Minibinder edits against the transcriptional repressor CopY

The target was the transcriptional repressor CopY from Planctomycetaceae.

Target sequence: MAKPAYLNLGARERQIMDAVHELGEASVAEVHEKLTDAPSYTTVRTMMRVLQEKGHLKFRREGVKYIYRPTEAPAKARKSALQHLLKTFFSSSTGDAVAALLDMSGDKMSPEEYERLANLIEEARRENKQK

Starting binder sequence: SSSSAFSEYSEEEGFEFALRLHGMATEAQREARRRARRAGDRSPERVRREFRREMRRFFDRAQPSPRQVLAFLAFLLRFAQ

This is the structural model for those sequences.
Amino acid sequence: MAKPAYLNLGARERQIMDAVHELGEASVAEVHEKLTDAPSYTTVRTMMRVLQEKGHLKFRREGVKYIYRPTEAPAKARKSALQHLLKTFFSSSTGDAVAALLDMSGDKMSPEEYERLANLIEEARRENKQK
Amino acid sequence: SSSSAFSEYSEEEGFEFALRLHGMATEAQREARRRARRAGDRSPERVRREFRREMRRFFDRAQPSPRQVLAFLAFLLRFAQ
């Protein structure tokens, strides 16, 4: 299965996308300031334009600067990216992914957060039984 | 329904963490393969074991919030339906 476009980014491109997602929307300057060990401002600007040309970012003008935001992915593309993640790293297993995430982070969760997870799992189980 | 456990977490929140998780997993897999090669054992089981160790290290450094993890798990479970 071909890698979805949203997952086919180099390490630096991903760092930029992560920064824009965290900021919600951002100028080149704001992204540059947010990055650790950032390349030059000009390099960040060029990479953001490439991401826009690839369809990962869109922009609007606000005075003399461009404000970038992530392009919203269609629901099918979001599900396809998740499927690729599971296939590539978790043996195409929802259960393996859940187990791995809990192994990595479970002891940082409060009893209340565990209750929320239990509710999610129980609701998913009920819906699956209905087919 | 409005009282659904899933309604607290948007699919977009989960997707955003899935993108970050993919980045972490990509780096963890690269490092896991490197460590398996250095150990002279390139078996899939060795690589998987090293991958889990590397993912734990990335999580310990990144310290994703419980909300980010729950949003991703909600997205994952919703997809499984």
């Amino acid at each position: 299965m071909a890698k979805p476009a949203y997952l086919n980014l180099g390490a630096r491109e991903r760092q930029i996308m992560d920064a824009v997602h965290e900021l919600g929307e951002a100028s080149v300057a704001e992204v540059h300031e947010k990055l650790t060990d950032a390349p030059s401002y000009t390099t960040v600007r060029t990479m953001m334009r490439v991401l826009q040309e690839k369809g990962h970012l869109k922009f609007r003008r606000e005075g003399v600067k461009y404000i970038y935001r992530p392009t919203e992915a269609p629901a099918k593309a979001r599900k396809s990216a998740l499927q690729h993640l599971l296939k590539t790293f978790f043996s195409s297993s929802t259960g393996d992914a859940v187990a791995a995430l809990l192994d990595m982070s479970g002891d940082k969760m409060s009893p209340e957060e565990y209750e929320r997870l239990a509710n999610l799992i129980e609701e998913a189980r009920r819906e699956n039984k209905q087919k | 329904s409005s009282s659904s456990a899933f309604s607290e977490y948007s699919e977009e929140e989960g997707f955003e963490f899935a993108l970050r998780l993919h980045g972490m997993a990509t780096e963890a897999q690269r490092e896991a393969r490197r460590r398996a090669r250095r150990a002279g054992d390139r078996s899939p089981e060795r690589v998987r074991r090293e991958f889990r160790r590397e993912m734990r290290r990335f999580f310990d450094r990144a310290q994703p919030s419980p909300r980010q993890v729950l949003a991703f798990l909600a997205f994952l479970l919703r997809f499984a339906q």

All structures and binding changes were computed rather than measured, with each variant judged by how a structure prediction model scored its interface.

The first mutant changed the binder's alanine 25 to leucine in helix 1, phenylalanine 59 to tryptophan in helix 2 and phenylalanine 79 to asparagine in helix 3. It ranked higher than the start and became the parent sequence, the base for further edits. Leu25 reached target Phe90 as well as Phe89. Trp59 kept the packing against target Leu101, Met104 and Ser105 and added a hydrogen bond to the Met104 backbone, which a phenylalanine ring cannot donate. Asn79 gave up most of the contact with target Lys79. The added packing and hydrogen bond may have helped, but no edit was tested alone.

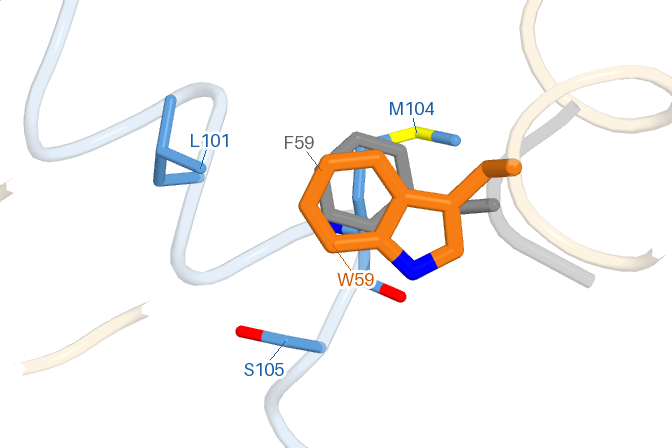
Phenylalanine 59 to tryptophan beside target Leu101, Met104 and Ser105, with the old side chain gray, the new one orange and target residues blue. These views use one predicted model apiece and draw its polar contacts as dashes; some don't hold up in repeat predictions, and the text doesn't count them.

Glutamate 11 to aspartate, in helix 1, left predicted affinity about level and was not kept. The shorter side chain lost the salt bridge to target Arg78, suggesting that this charge pair contributed little.

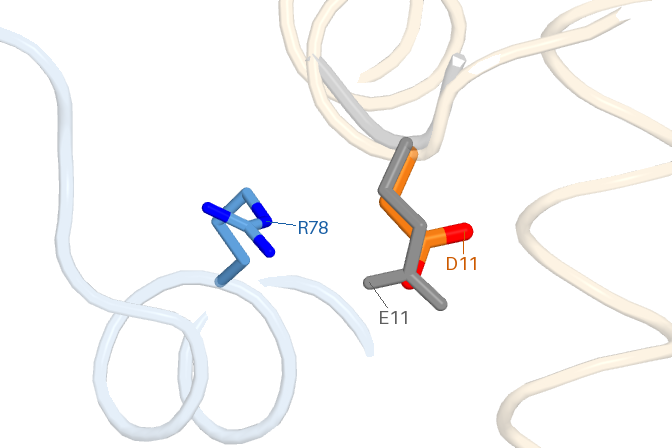
Glutamate 11 to aspartate, shown with target Arg78.

With phenylalanine 17 to leucine, also in helix 1, predicted affinity fell sharply. Phe17 had only grazed target Leu101, and Leu17 made no lasting contact. Elsewhere, binder Phe15 and Val69 lost their packing against target Ala73 and Leu101, respectively, and binder Arg56 lost its hydrogen bond to the target's Met104 backbone. Losses across all three helices suggest that the ring supported the binder's own shape.

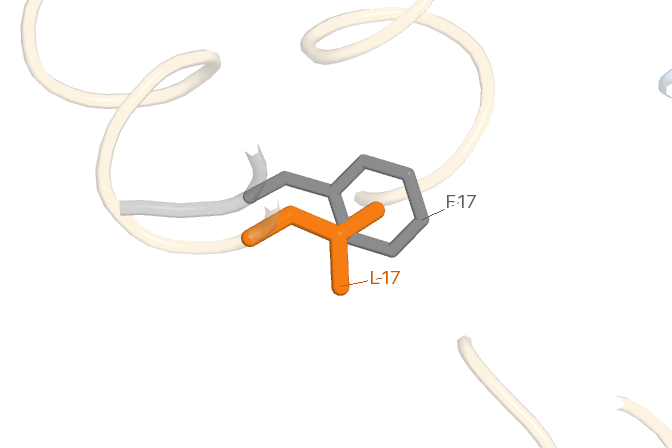
Phenylalanine 17 to leucine, with the old binder laid onto the new pose and no target residue near enough to draw.

The next mutant combined alanine 18 to glycine and leucine 25 to alanine in helix 1 with tryptophan 59 to phenylalanine in helix 2. It was inferior to the parent sequence by the score. The two reversions removed the contact with target Phe90 and the tryptophan's hydrogen bond to target Met104, consistent with those interactions being useful. Position 18 stayed at the fringe of target Leu85, but glycine tends to destabilize helices and may have shared the blame.

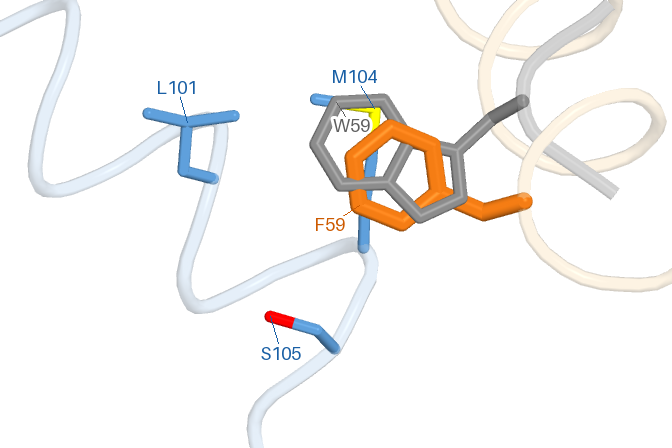
Tryptophan 59 to phenylalanine beside target Leu101, Met104 and Ser105.

Glutamate 16 to methionine, in helix 1, had a neutral predicted effect and was set aside. Both side chains lay against target His21, so that contact apparently did not need a negative charge.

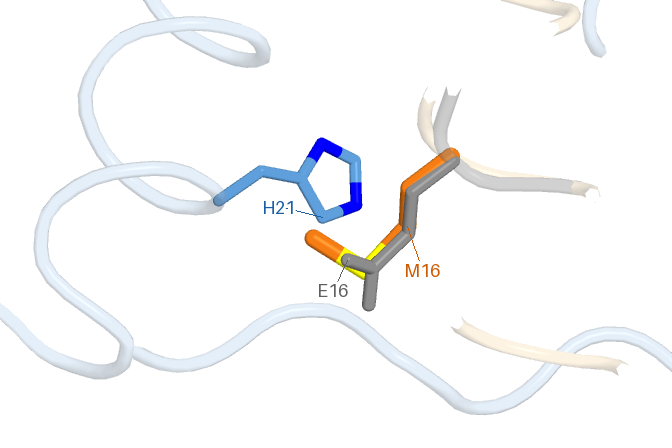
Glutamate 16 to methionine next to target His21.

Changing arginine 56 to lysine in helix 2 scarcely moved the ranking, and the parent sequence stood. Arg56 had rested against target Met104 and hydrogen-bonded to its backbone, whereas Lys56 found no stable partner. The arginine's contacts therefore seemed dispensable, at least with the positive charge retained.

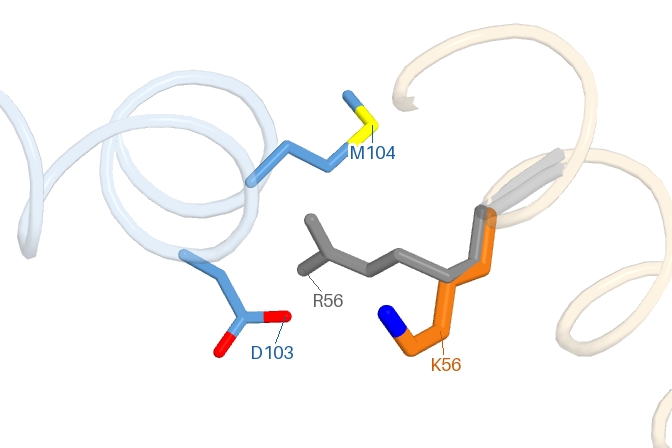
Arginine 56 to lysine, shown with target Asp103 and Met104.

Tyrosine 9 to glutamate, in the loop before helix 1, ranked about even with the parent sequence and was not adopted. Packing against target Leu120 gave way to a salt bridge with target Arg116. Binder Ser4 and Ala5 also lost contacts, and binder Arg78 came near the like charge of target Arg116. Gains and losses may have cancelled, or the loop may have mattered little.

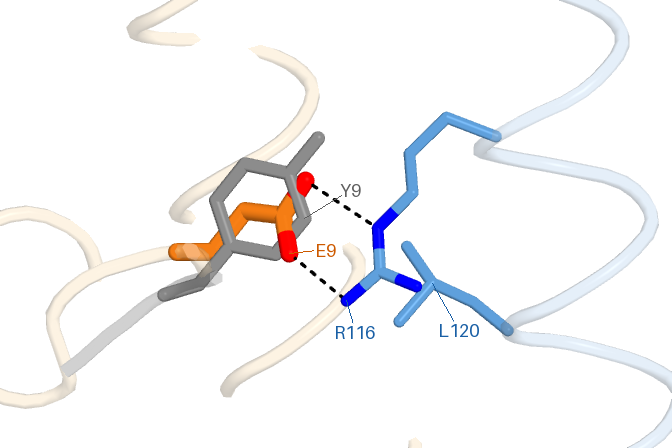
Tyrosine 9 to glutamate near target Arg116 and Leu120.

Tyrosine 9 to phenylalanine in that loop, leucine 19 to isoleucine in helix 1 and leucine 77 to arginine in helix 3 came together, and the predicted effect was negative. Phe9 no longer lay against target Leu120, while Ile19 kept target Tyr6 but lost Arg14. Leu77 had packed against target Leu120 and Ile121; Arg77 instead touched target Ala124 and formed salt bridges with Glu123 and Glu127. Charge pairs often repay little of the cost of lost hydrophobic packing, a plausible explanation here, although the edits were not separated.

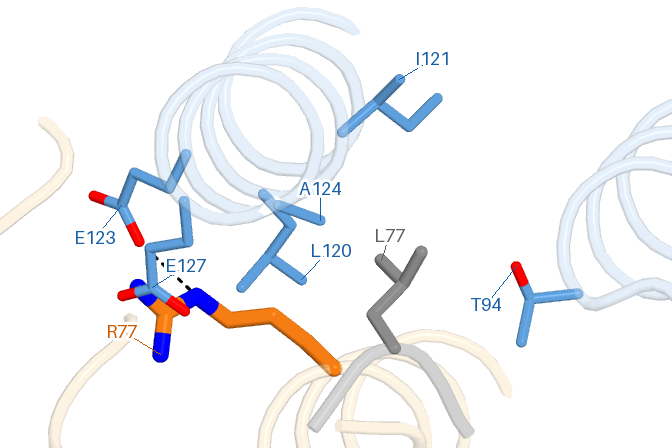
Leucine 77 to arginine among target Leu120, Ile121, Glu123, Ala124 and Glu127.

Leucine 76 to histidine, in helix 3, ranked far lower than the parent sequence. His76 touched the same target residues as the leucine, Leu82, Leu86 and Thr94, so the likely trouble was a polar, rigid ring in a mostly hydrophobic site. Binder helix 1 also lost packing against target Tyr6, His21 and Ala73.

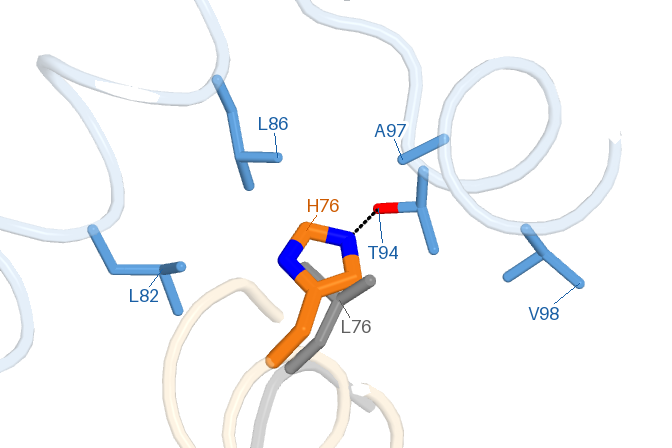
Leucine 76 to histidine among target Leu82, Leu86, Thr94, Ala97 and Val98.

Another mutant carried histidine 22 to phenylalanine and glutamate 27 to valine in helix 1, plus proline 66 to asparagine in helix 3. Predicted affinity was essentially unchanged, and none of the edits was kept. Phe22 retained the histidine's contacts with target Leu7 and Leu85 and added Lys3, His84, Thr88 and Phe89. Asn66 stayed against target Glu113 and gained hydrogen bonds to it and to the target's Lys108 backbone, while Val27 lost a faint contact with target Ala11. The contacts did not explain why this fuller interface brought no gain.

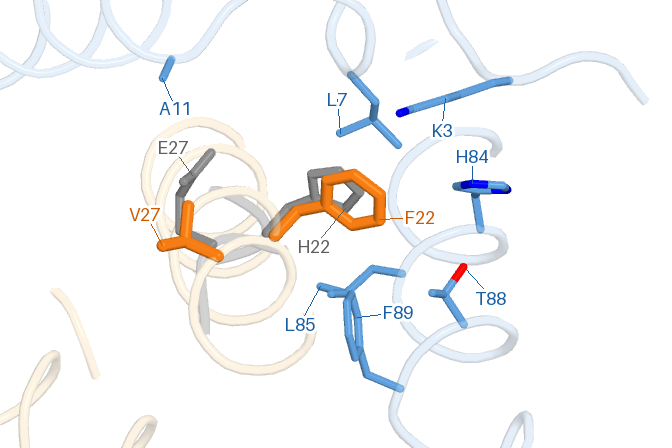
Histidine 22 to phenylalanine and glutamate 27 to valine, with target Lys3, Leu7, Ala11, His84, Leu85, Thr88 and Phe89.

Leucine 25 to valine, methionine 55 to serine and leucine 76 to valine, one in each helix, gave a mutant that was far inferior by the score. It could not be placed reliably on the target, so its contacts were unknown. In the parent sequence, Leu25 had covered target Phe89 and Phe90, Met55 had brushed target Met104, and Leu76 had sat against target Leu82, Leu86 and Thr94. All three replacements were smaller and less favorable to helices, so both packing and folding may have suffered.

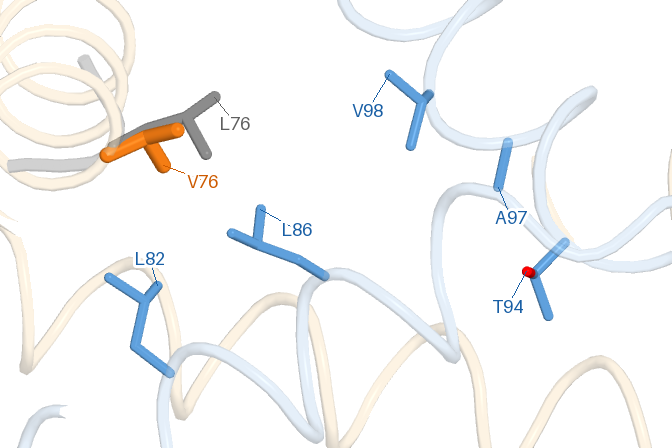
Leucine 76 to valine, shown with target Leu82, Leu86, Thr94, Ala97 and Val98.

Glutamate 8 to aspartate, in the N-terminal loop, made no appreciable difference to the score and was dropped. The salt bridge to target Arg116 disappeared with nothing in its place. As at binder position 11, shortening an acidic side chain broke a charge pair at little predicted cost.

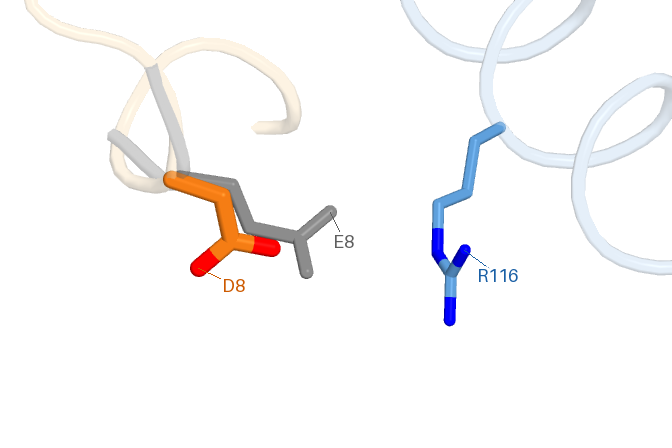
Glutamate 8 to aspartate, shown with target Arg116.

Phenylalanine 17 to glutamate and arginine 20 to isoleucine in helix 1 were combined with arginine 56 to phenylalanine in helix 2. The predicted effect was strongly negative, and no trustworthy binding arrangement emerged. Previously, Phe17 had lightly touched target Leu101, Arg20 had skimmed target Asp18 and Glu22, and Arg56 had bonded to the target's Met104 backbone. Since even leucine had been poorly tolerated at position 17, a charge there was a likely cause, though the other edits could have contributed.

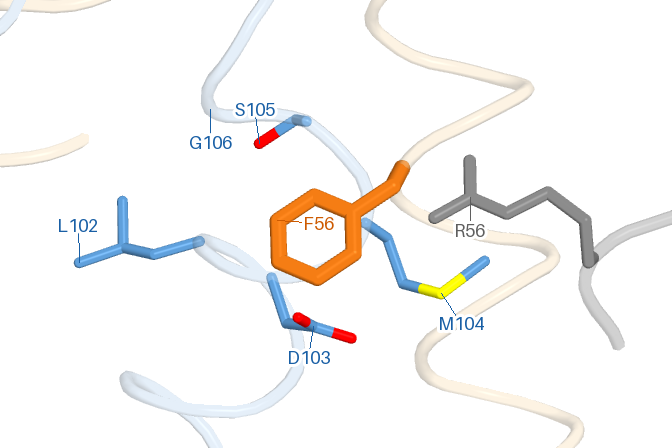
Arginine 56 to phenylalanine, with the mutant laid onto the earlier design's pose beside target Leu102 through Gly106.

Arginine 20 to alanine, alone in helix 1, was superior by the score, and this mutant became the parent sequence. Where the arginine had made only glancing contact with target Asp18 and Glu22, Ala20 packed against target Tyr6 and Leu7. Binder Phe15 gained target Ala81, and binder His22 and Phe51 regained target Phe89, although binder Glu16 and His22 stopped packing against target His21 and Leu7, respectively. Replacing a long, charged side chain with a small, helix-favoring one probably let the target's N-terminal region settle differently against the binder.

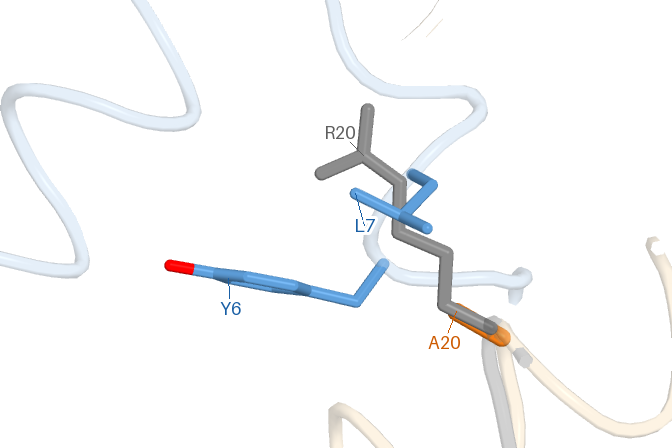
Arginine 20 to alanine beside target Tyr6 and Leu7, with the old binder laid onto the new pose.

When glutamate 16 to proline in helix 1 was joined by glutamine 68 to arginine and phenylalanine 72 to isoleucine in helix 3, predicted affinity fell far below that of the new parent sequence. Pro16 touched target His21 but lost the glutamate's hydrogen bond to it and its packing against target Tyr6. Arg68 traded packing and a hydrogen bond with that same tyrosine for a salt bridge to target Glu22. Phe72 had lain against target Leu85 and Leu101, whereas Ile72 hardly reached Leu101. Helix strain from proline, the release of target Tyr6 and thinner hydrophobic packing were all plausible causes.

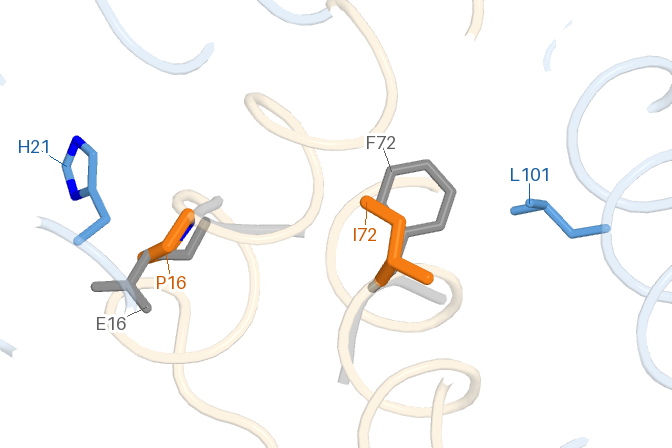
Glutamate 16 to proline and phenylalanine 72 to isoleucine near target His21 and Leu101, with the old binder laid onto the new pose.

Glutamine 63 to alanine, in the loop between helices 2 and 3, ranked alongside the parent sequence and was not retained. Either residue made only slight contact with target Arg14, so there seemed to be little to lose.

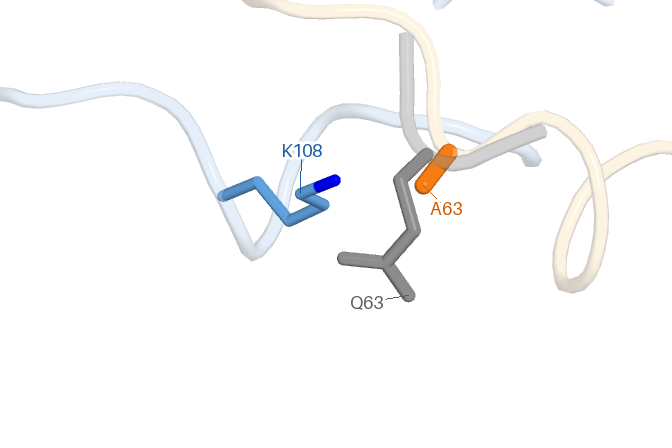
Glutamine 63 to alanine, shown with target Lys108.

The best design overall carried alanine 25 to leucine, phenylalanine 59 to tryptophan, phenylalanine 79 to asparagine and arginine 20 to alanine. It ranked far higher than the start, and its interface was predicted with confidence.

Final binder sequence: SSSSAFSEYSEEEGFEFALALHGMLTEAQREARRRARRAGDRSPERVRREFRREMRRFWDRAQPSPRQVLAFLAFLLRNAQ

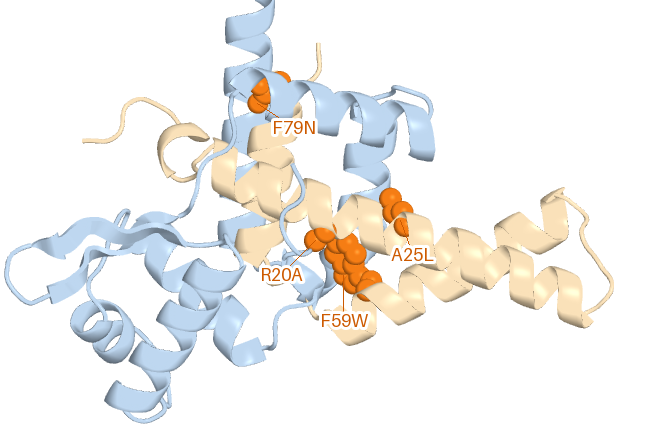
The whole final complex, with the target pale blue, the binder pale orange and side chains that differ from the start as orange spheres.

Against this target, the predictions favored a hydrophobic face on binder helix 3: Phe72 against target Leu85 and Leu101, Leu76 against target Leu82, Leu86 and Thr94, and Leu77 against target Leu120 and Ile121. Of these, only Leu76 was tested alone. They also favored small alanine at binder position 20, facing target Tyr6 and Leu7, and aromatic Phe17 despite its scant direct contact. Binder Leu25, against target Phe89 and Phe90, and Trp59, bonded to the target's Met104 backbone, were supported only as part of combined edits.

The predictions argued against a polar ring at binder position 76 or a smaller side chain at 17 and, less directly, against arginine at 77, shrinking the hydrophobic anchors, or glycine and proline within helix 1. They were largely indifferent to the single edits tried at binder positions 8, 9, 11, 16, 56 and 63, and on the whole favored well-fitted hydrophobic packing over additional salt bridges.